# Nanobody variants against ParE

The target was the plasmid stabilization system protein ParE from Verrucomicrobiota.

Target sequence: MMDLIFLLGADIQSAFNQLKEQQVGRGYIFMQCLDAALTYLRGHPEIGLRYQTPYRRLLISKFPYGIFYEVQSQRVVLVAVMDLRQNPRVIRQHLFGK

Starting nanobody, numbered sequentially along the chain: EVQLVESGGGLVQPGGSLRLSCAASGFTFNAYGMSWVRQAPGKGLEWVATIFIRTGVIDYVDSVKGRFTISRDNAKKSLYLQMNSLRAEDTAVYYCARGRFGPGDFDYRGQGTLVTVSS

In silico complex, binder last:
Amino acid sequence: MMDLIFLLGADIQSAFNQLKEQQVGRGYIFMQCLDAALTYLRGHPEIGLRYQTPYRRLLISKFPYGIFYEVQSQRVVLVAVMDLRQNPRVIRQHLFGK
Amino acid sequence: EVQLVESGGGLVQPGGSLRLSCAASGFTFNAYGMSWVRQAPGKGLEWVATIFIRTGVIDYVDSVKGRFTISRDNAKKSLYLQMNSLRAEDTAVYYCARGRFGPGDFDYRGQGTLVTVSS
């Protein structure tokens, strides 16, 4: 299993807060699905689809969110968790700073 | 055996601050989310705050947002609650609780520490 390095705490907190406000309990279901995806990613870092070098994207079950990450030598660097329904330009700006 | 030992409670004036600590032992601390719950005199348990495993996502009951800060130190196997701008309605026994996913999802709690906010 590979180490997970989190560069995305603000992303997850924001997603949780938004989902919690939409419907009672929805934020907690999201955290369960996210945790399941992270567990799977530790064992199978290649499972996410190649998105745009160097990043891969893994979908979070039951939610229109993706985990964006980079596989490095002995670790997986998690760089964003984002709603995939938003403008792709916003996603790329977040990942690449432009 | 799972043990959760709370400390740091006491008597404080309204507007004051306290820091609660919870020492955990008997389990892999960083594999669990942790919560603070409280029980005011003659009332049921009220969830106060949760910090999730791995991600460090935090949630608070609305009545303490902006005043209380939950944190954890996995190396010291400790959970903390910094309580600022305390009010009389914060008077309660505060319990540290172990769980994975939020309110009502915990399996152990400690003995509690009493916080009294009074003039």

All structures and binding outcomes here were computed, with no affinity measurements behind them.

## Trial 1

F52L/V57K/D59T gave a large predicted loss in binding against the starting design, which remained the incumbent. The variant had no reliable pose. In the incumbent's CDR2, F52 and V57 shared a hydrophobic patch around target F16 and M31, while D59 formed a salt bridge with target K20. Burying a lysine and removing that bridge were both plausible costs.

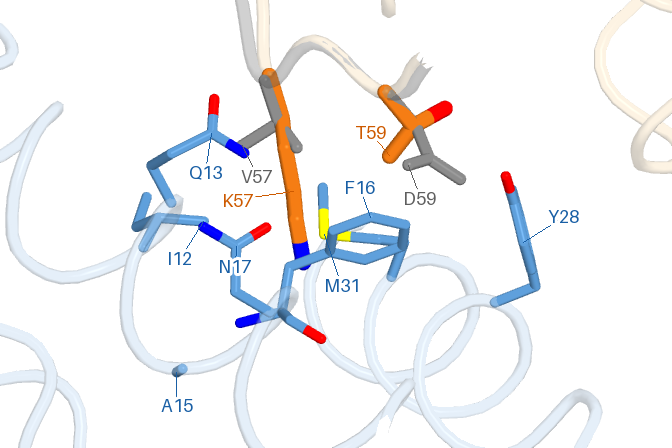
V57K/D59T overlaid on the incumbent's pose near target I12, F16 and Y28, with old side chains gray, new ones orange and target residues blue. In every panel, a dashed line is a polar contact in that particular model; the discussion ignores those that don't recur across predictions.

## Trial 2

F52S/V57I/I58V was predicted to diminish binding sharply. Binder F52 had rested against target F16, Y28 and M31, a surface that a small, polar serine would probably cover poorly. Without a dependable pose, its effect could not be separated from those of the two conservative replacements.

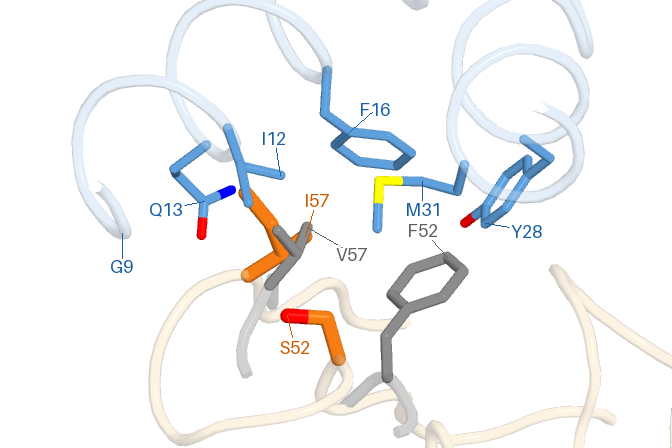
V57I/F52S beside target I12, F16, Y28 and M31.

## Trial 3

R54H/V57A/G102T produced a predicted loss, and its placement was uncertain. Binder R54 had made a salt bridge to target D35 and a hydrogen bond to target T39. Histidine, shorter and mostly neutral, might sustain neither, while alanine offered less hydrophobic surface than valine. Binder G102 had only grazed target Y28.

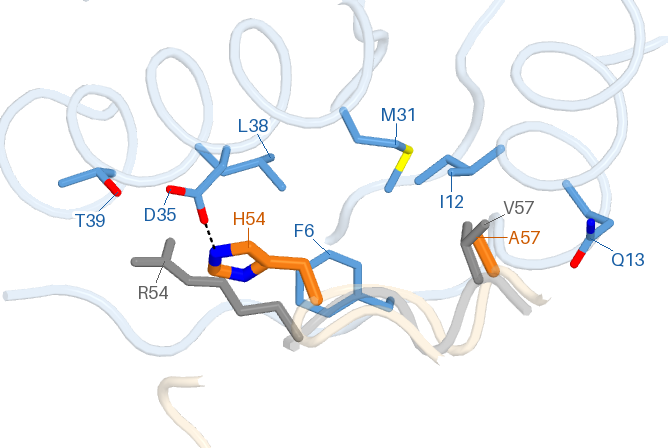
R54H/V57A with target I12, M31, D35 and T39.

## Trial 4

For T55R/D59Q/F101H, the predicted loss was large. No convincing complex emerged. Arginine brought charge where binder T55 had met target I12 and M31, and glutamine removed the charge facing target K20. In CDR3, histidine replaced a ring that had lain against target M31, Q32 and D35. Any of these could have contributed.

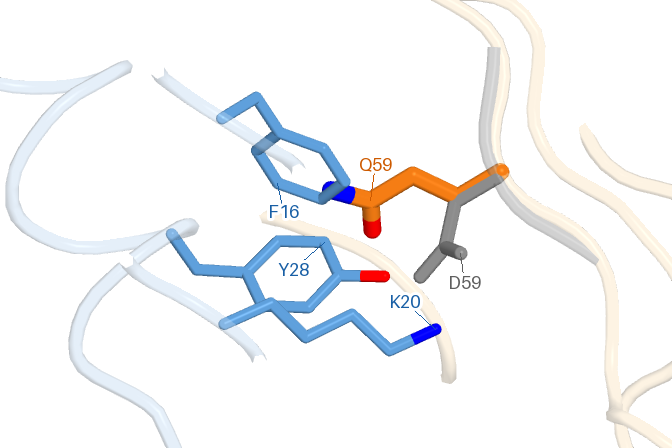
D59Q superimposed on the incumbent's pose, with target F16, K20 and Y28.

## Trial 5

D59W/P103I was predicted to diminish binding greatly, and left the pose unresolved. Both original residues had engaged target Y28, binder D59 through a hydrogen bond and P103 through packing. Tryptophan could not preserve the salt bridge to target K20 and may have crowded the site.

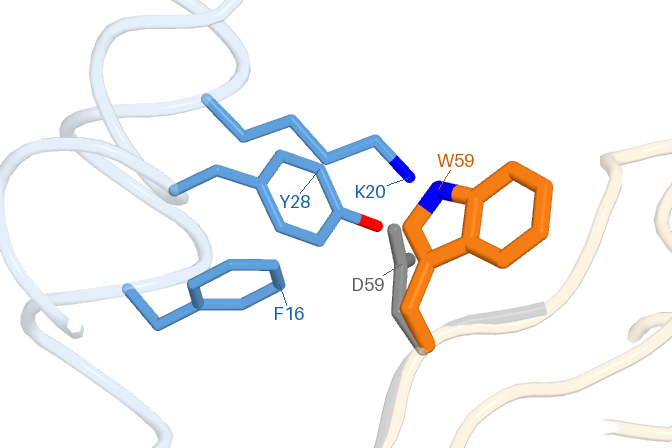
D59W laid over the incumbent's pose beside target F16, K20 and Y28.

## Trial 6

F52Y/I58V/D59A brought a large predicted loss, with no trustworthy pose. Tyrosine kept the binder's ring at 52 but added a hydroxyl in largely nonpolar surroundings. Alanine gave up the polar bonds to target K20 and Y28, so the hydroxyl's own effect remained unknown.

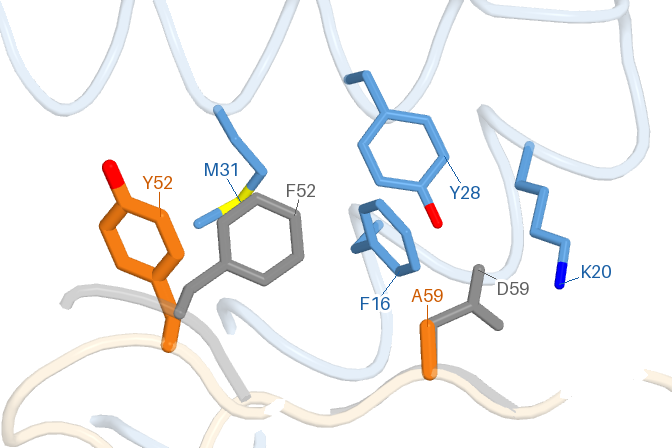
F52Y/D59A overlaid on the incumbent's pose, with target F16, K20, Y28 and M31.

## Trial 7

I58V/D59G led to a steep predicted loss. Binder I58 had hydrogen-bonded to target Q13 through its backbone, which valine could in principle also do. Losing the carboxylate opposite target K20 and Y28 therefore seemed the likelier cause, although the variant could not be placed reliably.

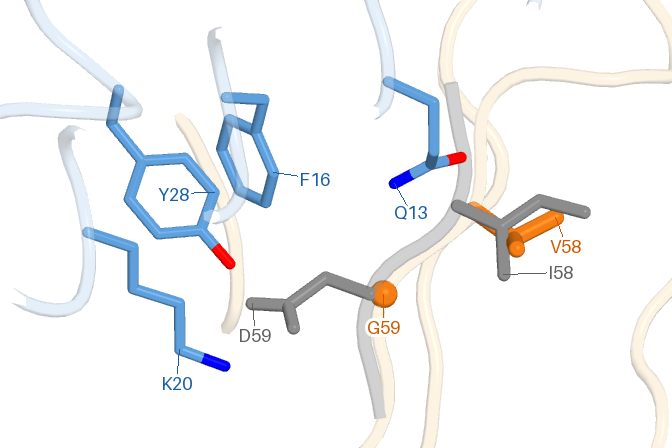
D59G/I58V set on the incumbent's pose near target Q13, K20 and Y28.

## Trial 8

D59F/F101S was predicted to diminish binding severely, and no clear pose resulted. Phenylalanine might have packed against target F16, but could not pair with target K20. Serine removed the binder's aromatic contact with target M31, Q32 and D35. Neither small nor bulky substitutes for binder D59 had fared well, though none was tested alone.

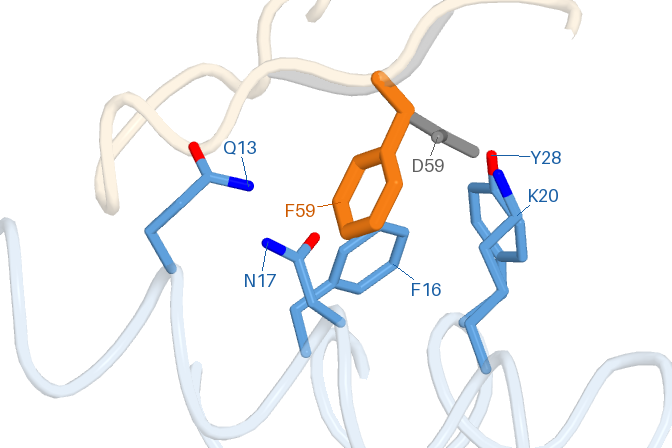
D59F superimposed on the incumbent's pose by target F16, K20 and Y28.

## Trial 9

I58T/G99L/F101G gave a large predicted gain and became the incumbent. Binder L99 packed against target Y28, where glycine had made no lasting contact. G101 only brushed target Y28 and Q32, and T58 kept the backbone bond to target Q13.

The unchanged binder T50 also gained packing and a hydrogen bond with target Y28. Moving bulk from position 101 to 99 may have let the nanobody settle around that tyrosine, but no single replacement could be credited.

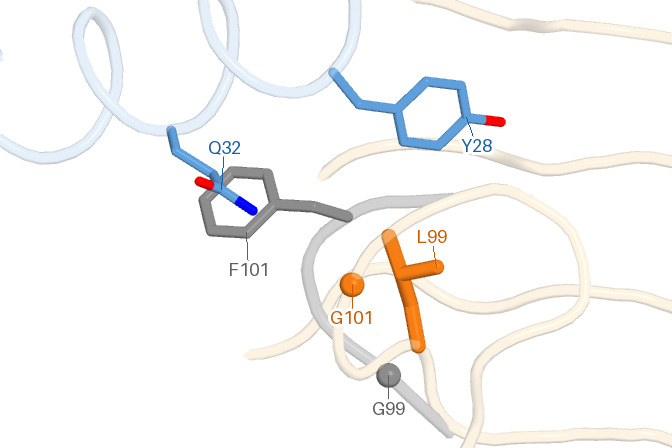
F101G/G99L near target Y28 and Q32, with the old binder laid onto the new pose.

## Trial 10

T58I/F106Y showed a large predicted loss against the new incumbent. The backbone bond from binder position 58 to target Q13 persisted, and neither ring at 106 made steady contact. Elsewhere, binder D59 lost its hydrogen bond and packing with target Y28, and binder T55 left target F6. This suggested an indirect shift that contacts at the replaced positions did not explain.

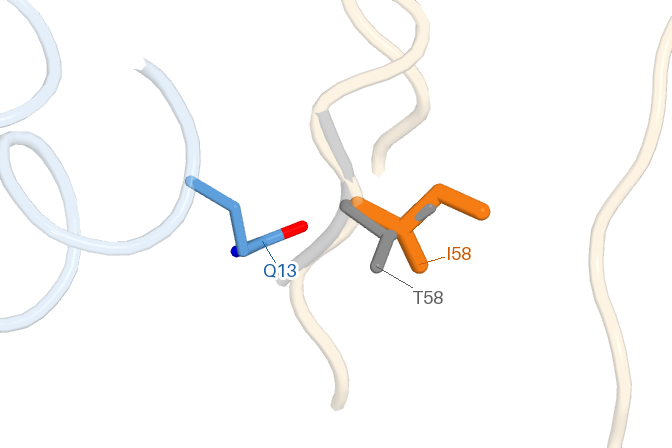
T58I next to target Q13.

## Trial 11

F52L/I53D was predicted to diminish binding. Leucine retained contact with target M31 but no longer reached F16 or Y28. Binder I53 had packed against target D35, whereas aspartate made no stable contact, perhaps through charge repulsion. Binder T50 also disengaged from target Y28, and binder T55 from target F6.

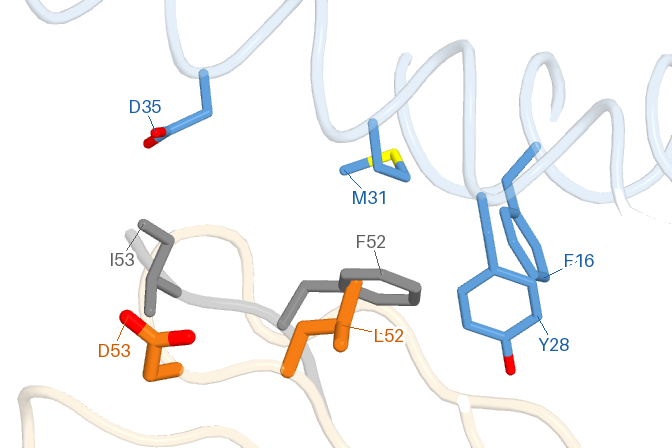
F52L/I53D with target F16, Y28, M31 and D35.

## Trial 12

With T50V/G101I came a large predicted loss. Valine still touched target Y28 but lacked threonine's hydroxyl for the hydrogen bond. Isoleucine, like glycine, only skimmed target Y28 and Q32. Its bulk may have displaced the loops, since binder L99 parted from target Y28 and binder I53 from target D35.

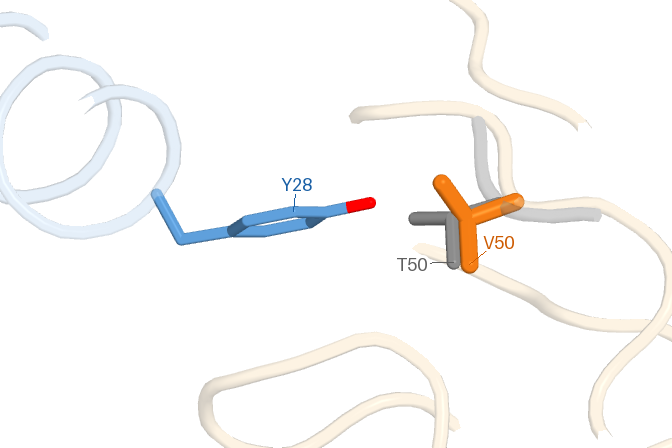
T50V beside target Y28.

## Trial 13

T50W/G101F was predicted to diminish binding drastically, with no credible pose. Tryptophan was probably too large for the place where binder T50 had bonded to target Y28. Phenylalanine at 101 had been accommodated in the starting design, but may have fitted poorly alongside binder L99.

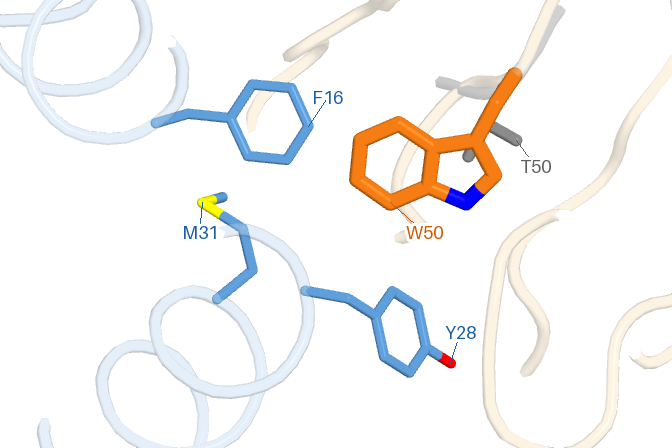
T50W among target F16, Y28 and M31.

## Trial 14

F52V/V57N resulted in a large predicted loss and an uncertain pose. Valine shortened the binder's reach toward target F16, Y28 and M31. Asparagine put a polar amide where binder V57 had nestled among target I12, Q13, F16 and M31. Both plausibly eroded the hydrophobic centre of the interface.

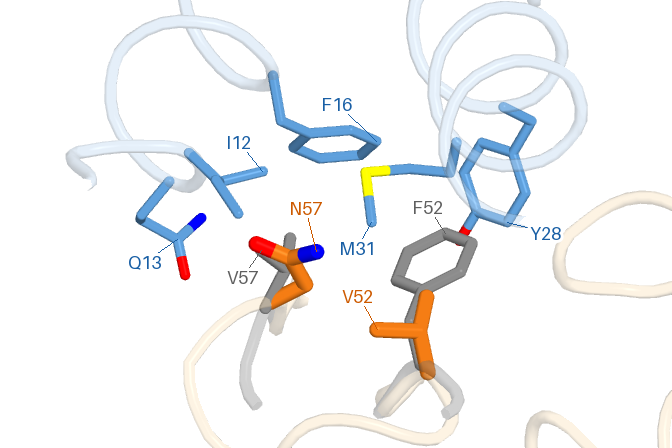
V57N/F52V overlaid on the incumbent's pose near target I12, F16, Y28 and M31.

## Trial 15

For F52W/V57Y, a heavy loss was predicted. Both original side chains had contacted target F16 and M31, so enlarging them together may have overfilled that space. No reliable pose was available to check this.

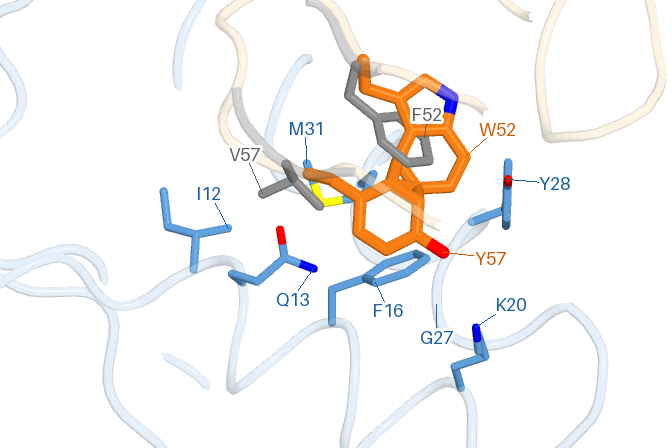
V57Y/F52W laid over the incumbent's pose, with target I12, F16, Y28 and M31.

## Trial 16

Y32L/I53T was predicted to boost binding and was carried forward. In CDR1, binder L32 lay against target Q32 and D35, whereas tyrosine had made no consistent contact. Binder T53 gave up isoleucine's contact with target D35, and binder R54 gained packing against target L38. The new contacts apparently outweighed the lost one, though neither replacement was isolated.

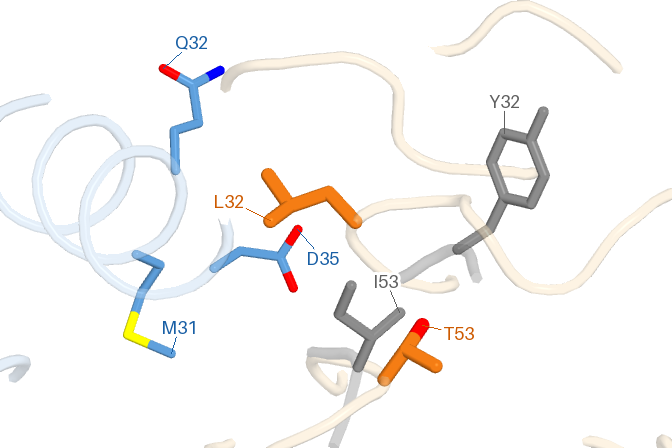
Y32L/I53T beside target M31, Q32 and D35.

## Trial 17

T55I/L99N/G102Y gave a predicted loss, so the incumbent stayed. Binder I55 kept contact with target I12 and M31 and extended to L34 and L38. However, binder N99 scarcely reached target Y28, and Y102 merely traded a glancing contact with target Y28 for one with I29. Losing leucine's packing may have cost more than isoleucine added.

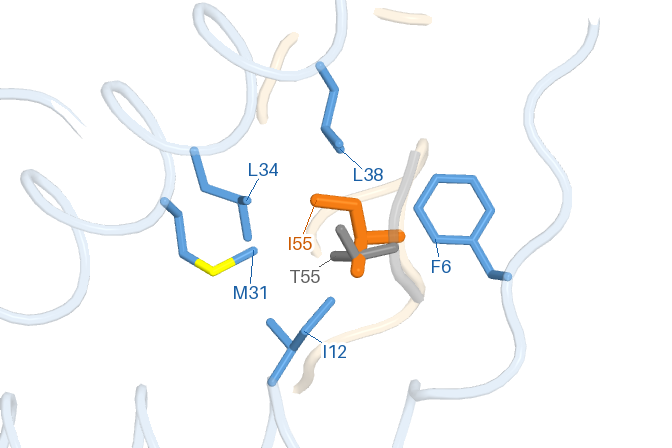
T55I among target I12, M31, L34 and L38.

## The best design and what ParE favored

The best design came from trial 16. It carried Y32L/I53T/I58T/G99L/F101G, a large predicted gain over the start.

Final sequence: EVQLVESGGGLVQPGGSLRLSCAASGFTFNALGMSWVRQAPGKGLEWVATIFTRTGVTDYVDSVKGRFTISRDNAKKSLYLQMNSLRAEDTAVYYCARLRGGPGDFDYRGQGTLVTVSS

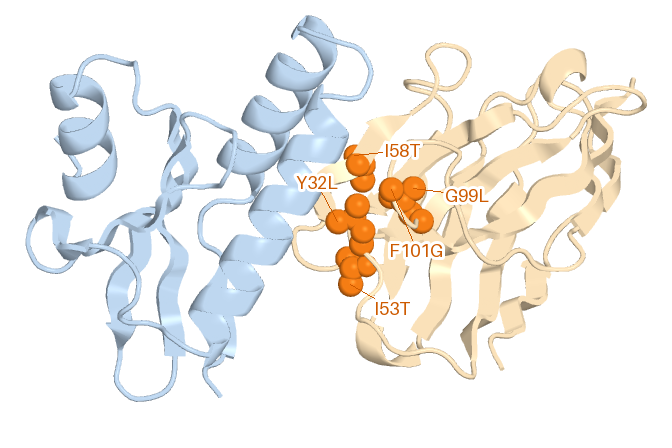
The final complex, with the target pale blue, the binder pale orange and side chains differing from the start as orange spheres.

Because replacements always came in groups, the preferences at each position were inferred. The predictions favored a hydrophobic CDR2 centre, with binder F52 and a compact V57 covering target F16 and M31, and T55 alongside. Complementary charges flanked it: binder R54 opposite target D35, and binder D59 opposite target K20.

Target Y28 was best served by hydrogen bonds from binder T50 and D59, with nonpolar packing from F52, L99 and P103. The favored binder also had leucine at 32, threonine at 58 and glycine at 101.

The predictions argued against removing the binder's acid at 59 or hydroxyl at 50, resizing F52, placing polar groups at 57 or 99, adding bulk at 101, or bringing an acid near target D35.